# A minibinder against a Helicobacter FeoA-like domain

The target was a FeoA-like domain-containing protein from Helicobacter, named for a family associated with ferrous iron transport.

Target sequence: MTSNTANALDTLETTTLNAITLDECKPNHCYKITSIHFTNQAIKERLASFGVVRGALCTILCAAPNKATLSIQVNQTLVALRGEEAKLIFVEPIHR

The site centered on the target's strand residues Leu61 to Ala63, Thr69 to Ser71 and Thr77 to Arg82. Beside them lay a loop carrying Ala64, Pro65 and Ala68, and the helical residues Arg46, Leu47, Phe50 and Glu85. The binder, an 84-residue miniprotein, met this surface mainly with its second and third strands.

Starting binder sequence: QYLLIIYDKDGKEDFVFKVPKDLKEGERQEMFLSDGSKVIIEFFDDKYRVQLKKPNGTIEYKEIFNKDNFKVKLFGKIIELIKV

The predicted pose of the binder on its target:
Amino acid sequence: MTSNTANALDTLETTTLNAITLDECKPNHCYKITSIHFTNQAIKERLASFGVVRGALCTILCAAPNKATLSIQVNQTLVALRGEEAKLIFVEPIHR
Amino acid sequence: QYLLIIYDKDGKEDFVFKVPKDLKEGERQEMFLSDGSKVIIEFFDDKYRVQLKKPNGTIEYKEIFNKDNFKVKLFGKIIELIKV
């Protein structure tokens, strides 16, 4: 396999399929939220009130060692999320 | 800098925040939890005040007057401040 030969194909399809979730992000890095998949509308509205919405830019401030929780900054707001919530927030890295 | 860690009733890390070590007299930091609670840490009179406000509006707080690592309990949950 295919990791060497599939690398070119994986790069094209992996870039398309390499959506990362917020819980997989690195501290002190910036990301753009591309989609949010909460089924609980109350949580979705609460996070939206903090600015956690599609298109928002966020910075990962810190994460617990076991990644059970992490905190982010969106605009001026500091928000802590549980890992299971962060898994439903998809992002892409911000290029510098 | 310091980490502020909130543990759930099972002792598992529930939320984490970064707190500046240079919080000055009268400064405060508000941090929102995804469960609707809010944590406020203030530095007054050479003390930290750590406050947890639940979504229903109830509040508990503790004041800690030294800067060593410490633990407090608010609403039955352990909140720890540790230097990193």

All structures and outcomes here were computed predictions, and none was measured at the bench. Each trial mutated the parent, meaning the best design up to that point.

## The loop before strand 2 and the paired strands

Trial 1 made E13P in the binder loop leading into strand 2, where Glu13 had rested against target Ala64. The interaction was predicted to benefit, and the variant became the parent. Pro13 only grazed target Ala64, Ala68 and Thr69, so added contact did not explain the gain. Proline restricts the backbone and may have steadied the entry to the strand.

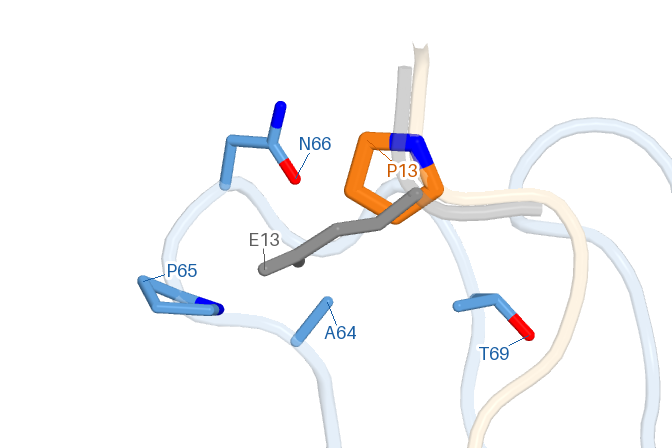
E13P near target Ala64, Pro65 and Thr69, with the old side chain gray, the new one orange and target residues blue. These views use one predicted model apiece and draw its polar contacts as dashes; some don't hold up in repeat predictions, and the text doesn't count them.

Trial 2 combined F32Y+F43K. Binder Phe32, in strand 3, lay against target Phe50 and Thr77 and shared backbone hydrogen bonds with Leu78 and Ala80, while Phe43 in strand 4 had no lasting target contact. Predicted binding was about as strong as before, and the parent stayed. Tyr32 reproduced the old contacts and Lys43 remained off the interface, suggesting there was room for a hydroxyl on the ring.

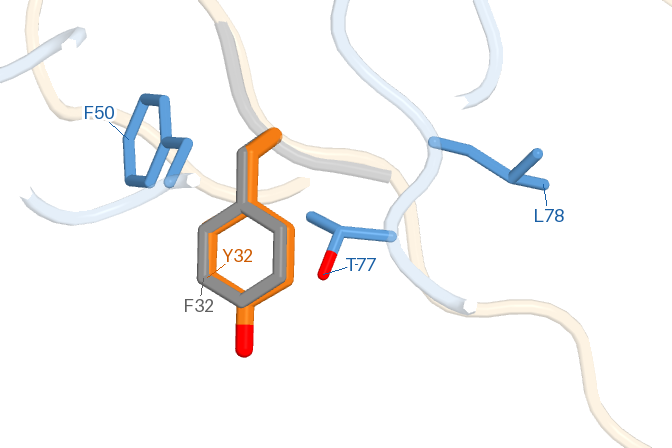
F32Y beside target Phe50, Thr77 and Leu78.

Trial 3 tested F15S+S34W. Binder Phe15, in strand 2, covered target Ala80, Leu81 and Arg82. Ser34, in the loop after strand 3, touched Leu81 and hydrogen-bonded to Arg46, Ala80 and Glu85. In the prediction the mutant looked like a step backward, and it was dropped. Ser15 offered only a backbone bond to target Thr69, and Trp34 kept the Ala80 bond but otherwise just leaned on Arg82. Binder Asp14 also lost its salt bridge to Arg82. Either the missing ring or the bulk replacing a small polar residue could have been responsible.

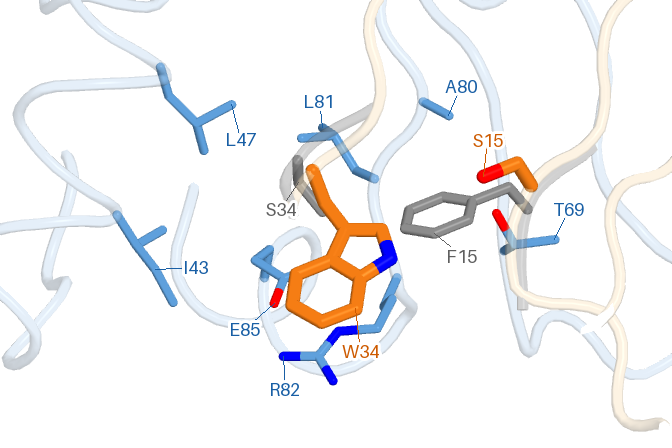
F15S+S34W among target Thr69, Ala80, Leu81, Arg82 and Glu85.

Trial 4 paired K18R+F32Q. Binder Lys18, in strand 2, touched target Cys62, and Phe32 sat against Phe50 and Thr77. Binding was predicted to be comparable, so the parent was retained. Arg18 added hydrogen bonds to target Asn28 and the Leu61 backbone. Gln32 touched Phe50 and Val79 and preserved the backbone pairing. A ring at 32 may be dispensable, although a gain at 18 could have masked a loss.

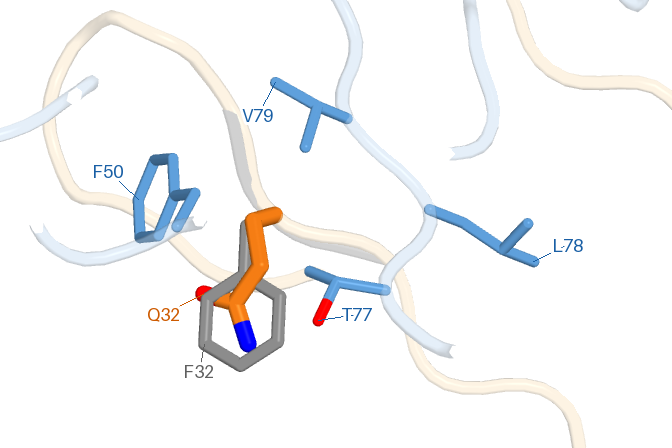
F32Q beside target Phe50, Thr77, Leu78 and Val79.

## Strand 3 and its surroundings

Trial 5 made L33I in binder strand 3, where Leu33 only brushed target Arg46, Phe50 and Ala80. The modelled interaction suffered badly, and the mutation was discarded. Ile33 made the same faint contacts, which left the loss unexplained. Possibly its branch close to the backbone disturbed the neighboring binder residues 32 and 34, both bonded to the target's strand.

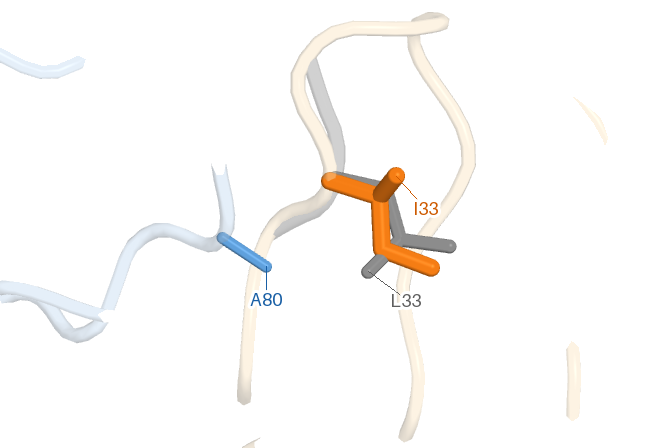
L33I near target Ala80.

Trial 6 combined P13Y+F32Y+S34M. Binder Pro13 skimmed the target's Ala64 loop, Phe32 met Phe50 and Thr77, and Ser34 bonded to Arg46, Ala80 and Glu85. This binder was predicted to bind much more weakly and was set aside. Tyr13 just reached target Arg82, and Tyr32 kept the usual contacts. Met34 touched Leu47, Leu81 and Glu85 but gave up the hydrogen bonds to Ala80 and Glu85. Since F32Y had seemed tolerated, losing the proline, the serine or both was the likelier cause.

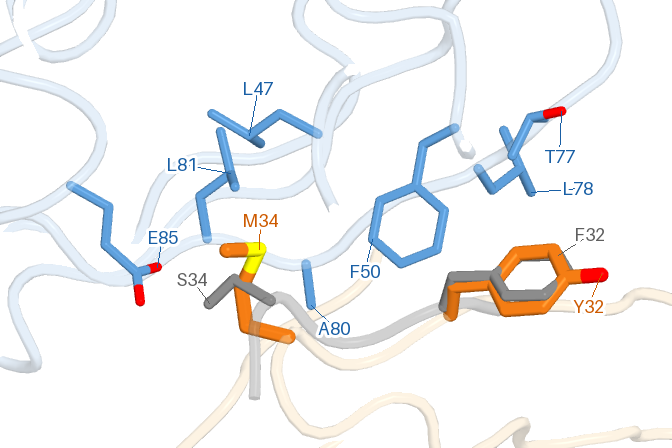
F32Y and S34M with target Leu47, Phe50, Ala80, Leu81 and Glu85.

Trial 7 introduced L3A+E30L+L33Y. Binder Leu3, in strand 1, touched target Cys62. In strand 3, Glu30 grazed Leu78, and Leu33 lay lightly against Arg46, Phe50 and Ala80. The mutant looked like a large predicted setback and was not kept. It could not be placed reliably on the target, so no contacts could be read. The result fitted a sensitive position 33 without singling it out.

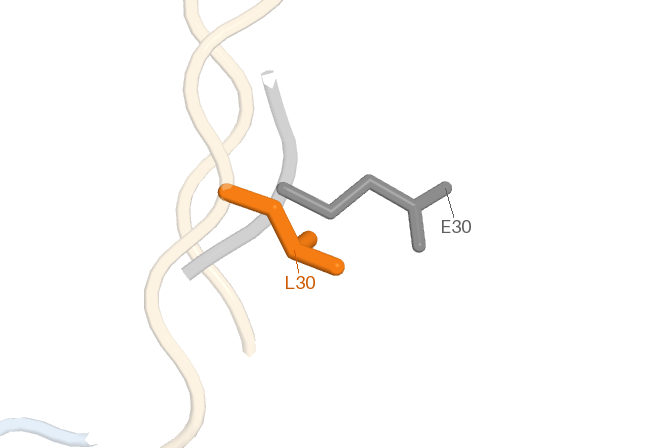
E30L, with the variant overlaid on the parent's pose and no target residue near enough to draw.

Trial 8 made E30M alone, replacing the binder glutamate that only just reached target Leu78. Binding was expected to be much the same, and the parent stood. Met30 was equally remote, which probably explained why trading a charge for a hydrophobic chain mattered so little.

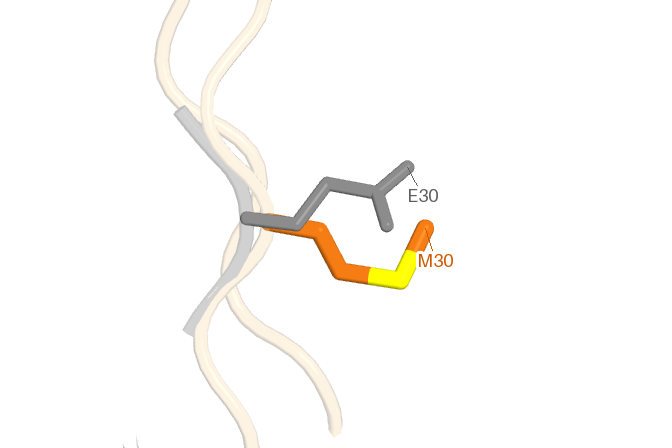
E30M, with no target residue close enough to show.

## Strands 1 and 2 and the interface rim

Trial 9 made D14L in strand 2. Binder Asp14 formed a salt bridge with target Arg82 and a backbone hydrogen bond to Thr69. The predicted interaction suffered, and Asp14 was retained. Leu14 kept the backbone bond and lay against Arg82, but could not pair with its charge, and binder Val16 lost its own backbone bond to Thr69. Nonpolar contact with the arginine was apparently a poor substitute for a carboxylate.

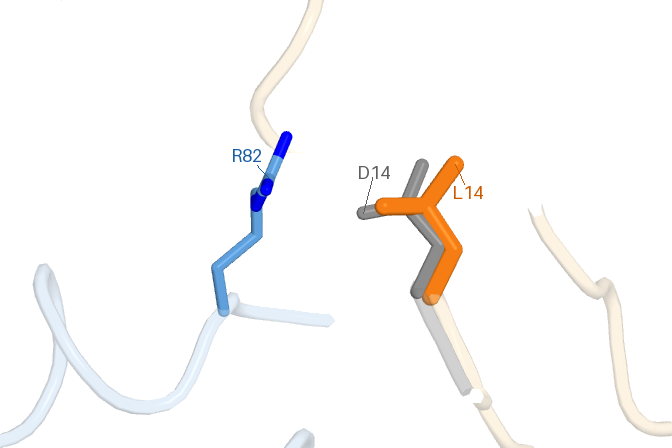
D14L next to target Arg82.

Trial 10 tested I5Y+F32Y+D68N. Binder Ile5 in strand 1 and Asp68 in a loop had no persistent target contact, while Phe32 rested on Phe50 and Thr77. The variant was predicted to bind more strongly, and all three mutations passed into the new parent. Tyr5 now reached target Ala64, Tyr32 matched the phenylalanine's contacts, and Asn68 stayed clear of the target. The longer reach at 5 was a plausible source of the gain, but was not tested alone.

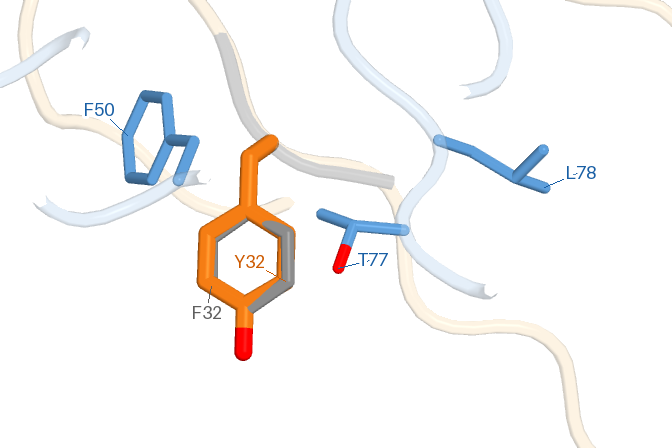
F32Y against target Phe50, Thr77 and Leu78.

Trial 11 made P13W, replacing the binder proline that lightly touched target Ala64, Ala68 and Thr69. The prediction looked like a wash, so Pro13 stayed. Trp13 spread across target Ala64, Pro65 and Ala68. Its broad ring may have won back in contact what was lost in loop rigidity.

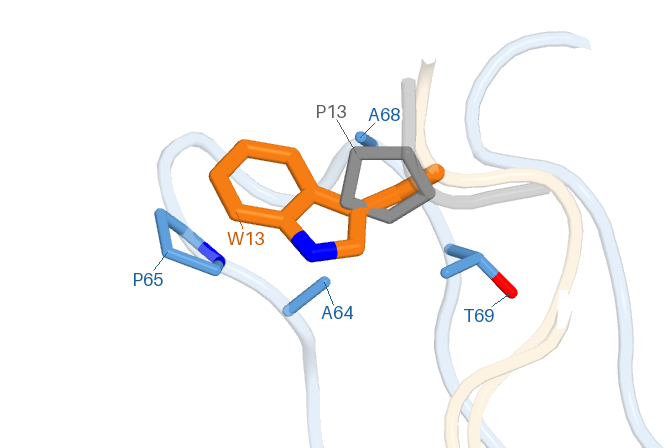
P13W by target Ala64, Pro65, Ala68 and Thr69.

Trial 12 paired P13E+E30Y. Both binder residues had been marginal contacts, Pro13 at the target's Ala64 loop and Glu30 at Leu78. Predicted binding was far poorer, and the parent was unchanged. Glu13 brushed target Ala64, Asn66 and Ala68, Tyr30 remained peripheral, and binder Val16 lost its backbone bond to Ser71. Glutamate presumably offered neither proline's stiffness nor tryptophan's surface, though Tyr30 may have added to the loss.

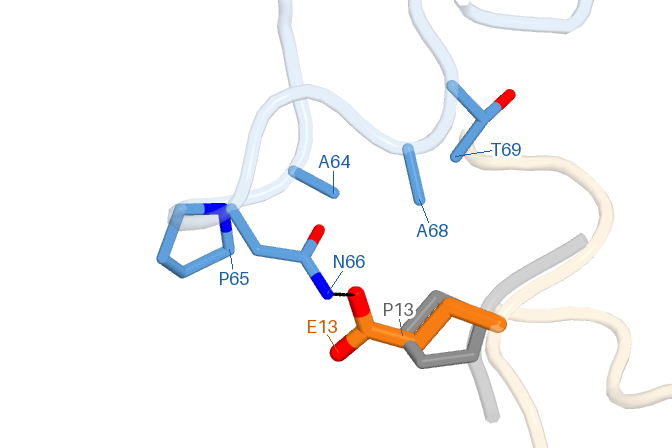
P13E by target Ala64, Pro65, Asn66, Ala68 and Thr69.

## Strand 2 over the target's sheet

Trial 13 combined F15Y+E30T. Binder Phe15 lay across target Ala80, Leu81 and Arg82, and Glu30 was at the fringe of Leu78. The interaction was predicted to benefit, and this became the parent. Tyr15 preserved the ring's contacts and added a hydrogen bond to Arg82, while Thr30 still hardly met the target. The new bond was an attractive explanation, but threonine favors strands and could also have helped.

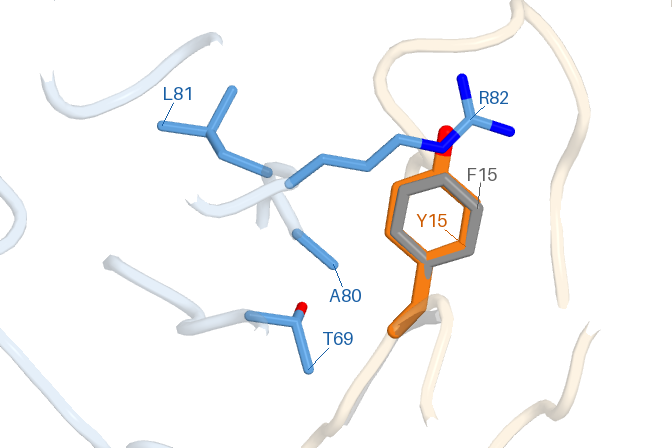
F15Y with target Thr69, Ala80, Leu81 and Arg82.

Trial 14 tested Y5Q+F17R. Binder Tyr5 touched target Ala64, and Phe17 in strand 2 nestled among Ser71, Leu78, Val79 and Ala80. Modelled binding was much weaker, and both mutations were dropped. No dependable bound arrangement emerged. A charge on that largely nonpolar patch was probably costly, though the ring at 5 had been removed as well.

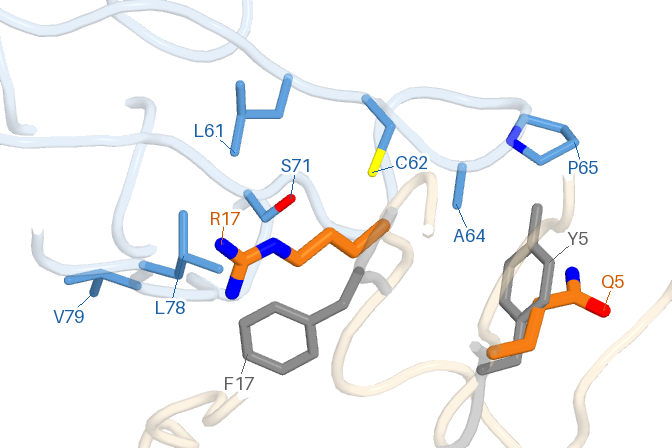
Y5Q+F17R overlaid on the parent's pose, near target Cys62, Ala64, Ser71, Leu78 and Val79.

Trial 15 made V16S+Q29Y. Binder Val16 fitted against target Cys62, Ala63, Thr69 and Leu70, with backbone bonds to Thr69 and Ser71, and Gln29 in strand 3 touched Leu78. The mutant looked like a major step backward in the prediction and was abandoned. Ser16 hydrogen-bonded to Thr69 but lost the nonpolar contacts and the Ser71 bond, while Tyr29 still touched Leu78. Binder Leu3 and Tyr5 came away from the target and Met31 gained contacts. The binder seemed to have shifted, perhaps for want of the valine as an anchor.

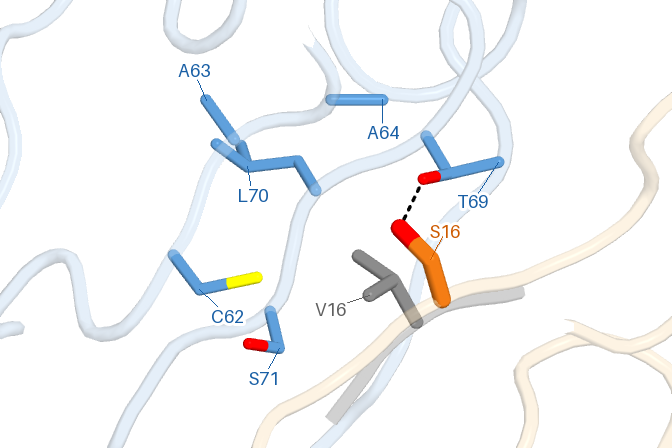
V16S among target Cys62, Ala63, Thr69, Leu70 and Ser71.

Trial 16 paired F17Y+M31V. Binder Phe17 contacted target Ser71 and Leu78 through Ala80, and Met31 in strand 3 touched Leu78. Binding was expected to be poorer, so the parent was kept. Tyr17 held on to Leu78 alone, Val31 touched Leu78 and Val79, and binder Leu3 left target Cys62. The hydroxyl may have fitted badly here, although shortening residue 31 could also have mattered.

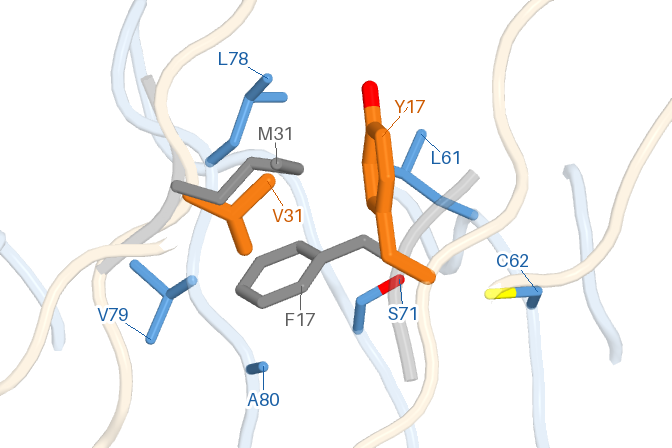
F17Y+M31V near target Ser71, Leu78, Val79 and Ala80.

Trial 17 combined Y5I+F17Y, altering the binder rings that met target Ala64 and the patch around Val79, respectively. The computed interaction suffered severely, and the variant was not adopted. Ile5 only grazed target Pro65, and Tyr17 only Cys62. Binder Val16 lost its backbone bonds to Thr69 and Ser71, and new contacts from Asp14 and Met31 did not compensate. Tyrosine again seemed ill suited to position 17, with the loss of Tyr5 perhaps compounding the damage.

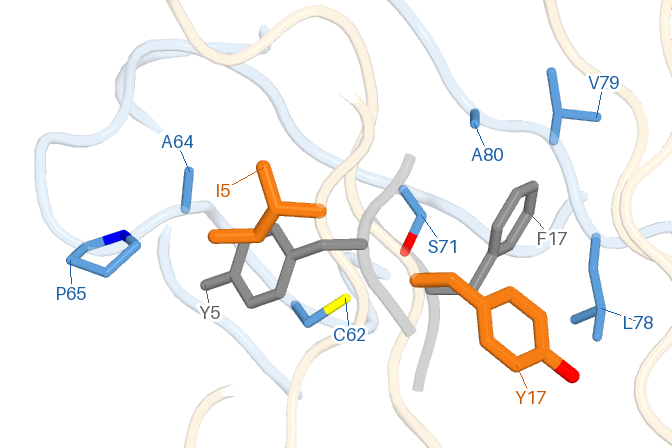
Y5I+F17Y near target Cys62, Ala64, Pro65, Ser71 and Val79.

## What the target favored

The best design came from trial 13 and carried I5Y+E13P+F15Y+E30T+F32Y+D68N. Its interface was modelled with confidence, and its predicted binding was far better than that of the starting design.

Final binder sequence: QYLLYIYDKDGKPDYVFKVPKDLKEGERQTMYLSDGSKVIIEFFDDKYRVQLKKPNGTIEYKEIFNKNNFKVKLFGKIIELIKV

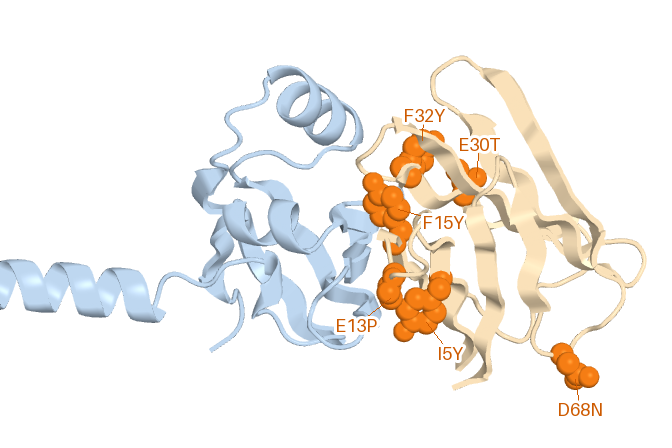
The final complex, with the target pale blue, the binder pale orange and side chains that differ from the start as orange spheres.

The predictions favored a binder held by backbone hydrogen bonds, from residues 14 and 16 to target Thr69 and Ser71, and from 32 and 34 to Leu78 and Ala80. Along strand 2 they favored an acid at 14 and a tyrosine at 15, both engaging target Arg82, then a compact hydrophobic residue at 16 and phenylalanine at 17. Elsewhere in the binder they preferred proline or tryptophan at 13, tyrosine at 5 reaching target Ala64, leucine at 33, and a small polar serine at 34 facing target Glu85. Binder position 32 appeared to accept phenylalanine, tyrosine or glutamine, and position 30 methionine or threonine.

The clearest changes to avoid were leucine at 14 and isoleucine at 33, each predicted to weaken binding on its own. The predictions also disfavored serine at 15 or 16, tyrosine or arginine at 17, and bulky residues at 34, though these were only tried alongside other mutations.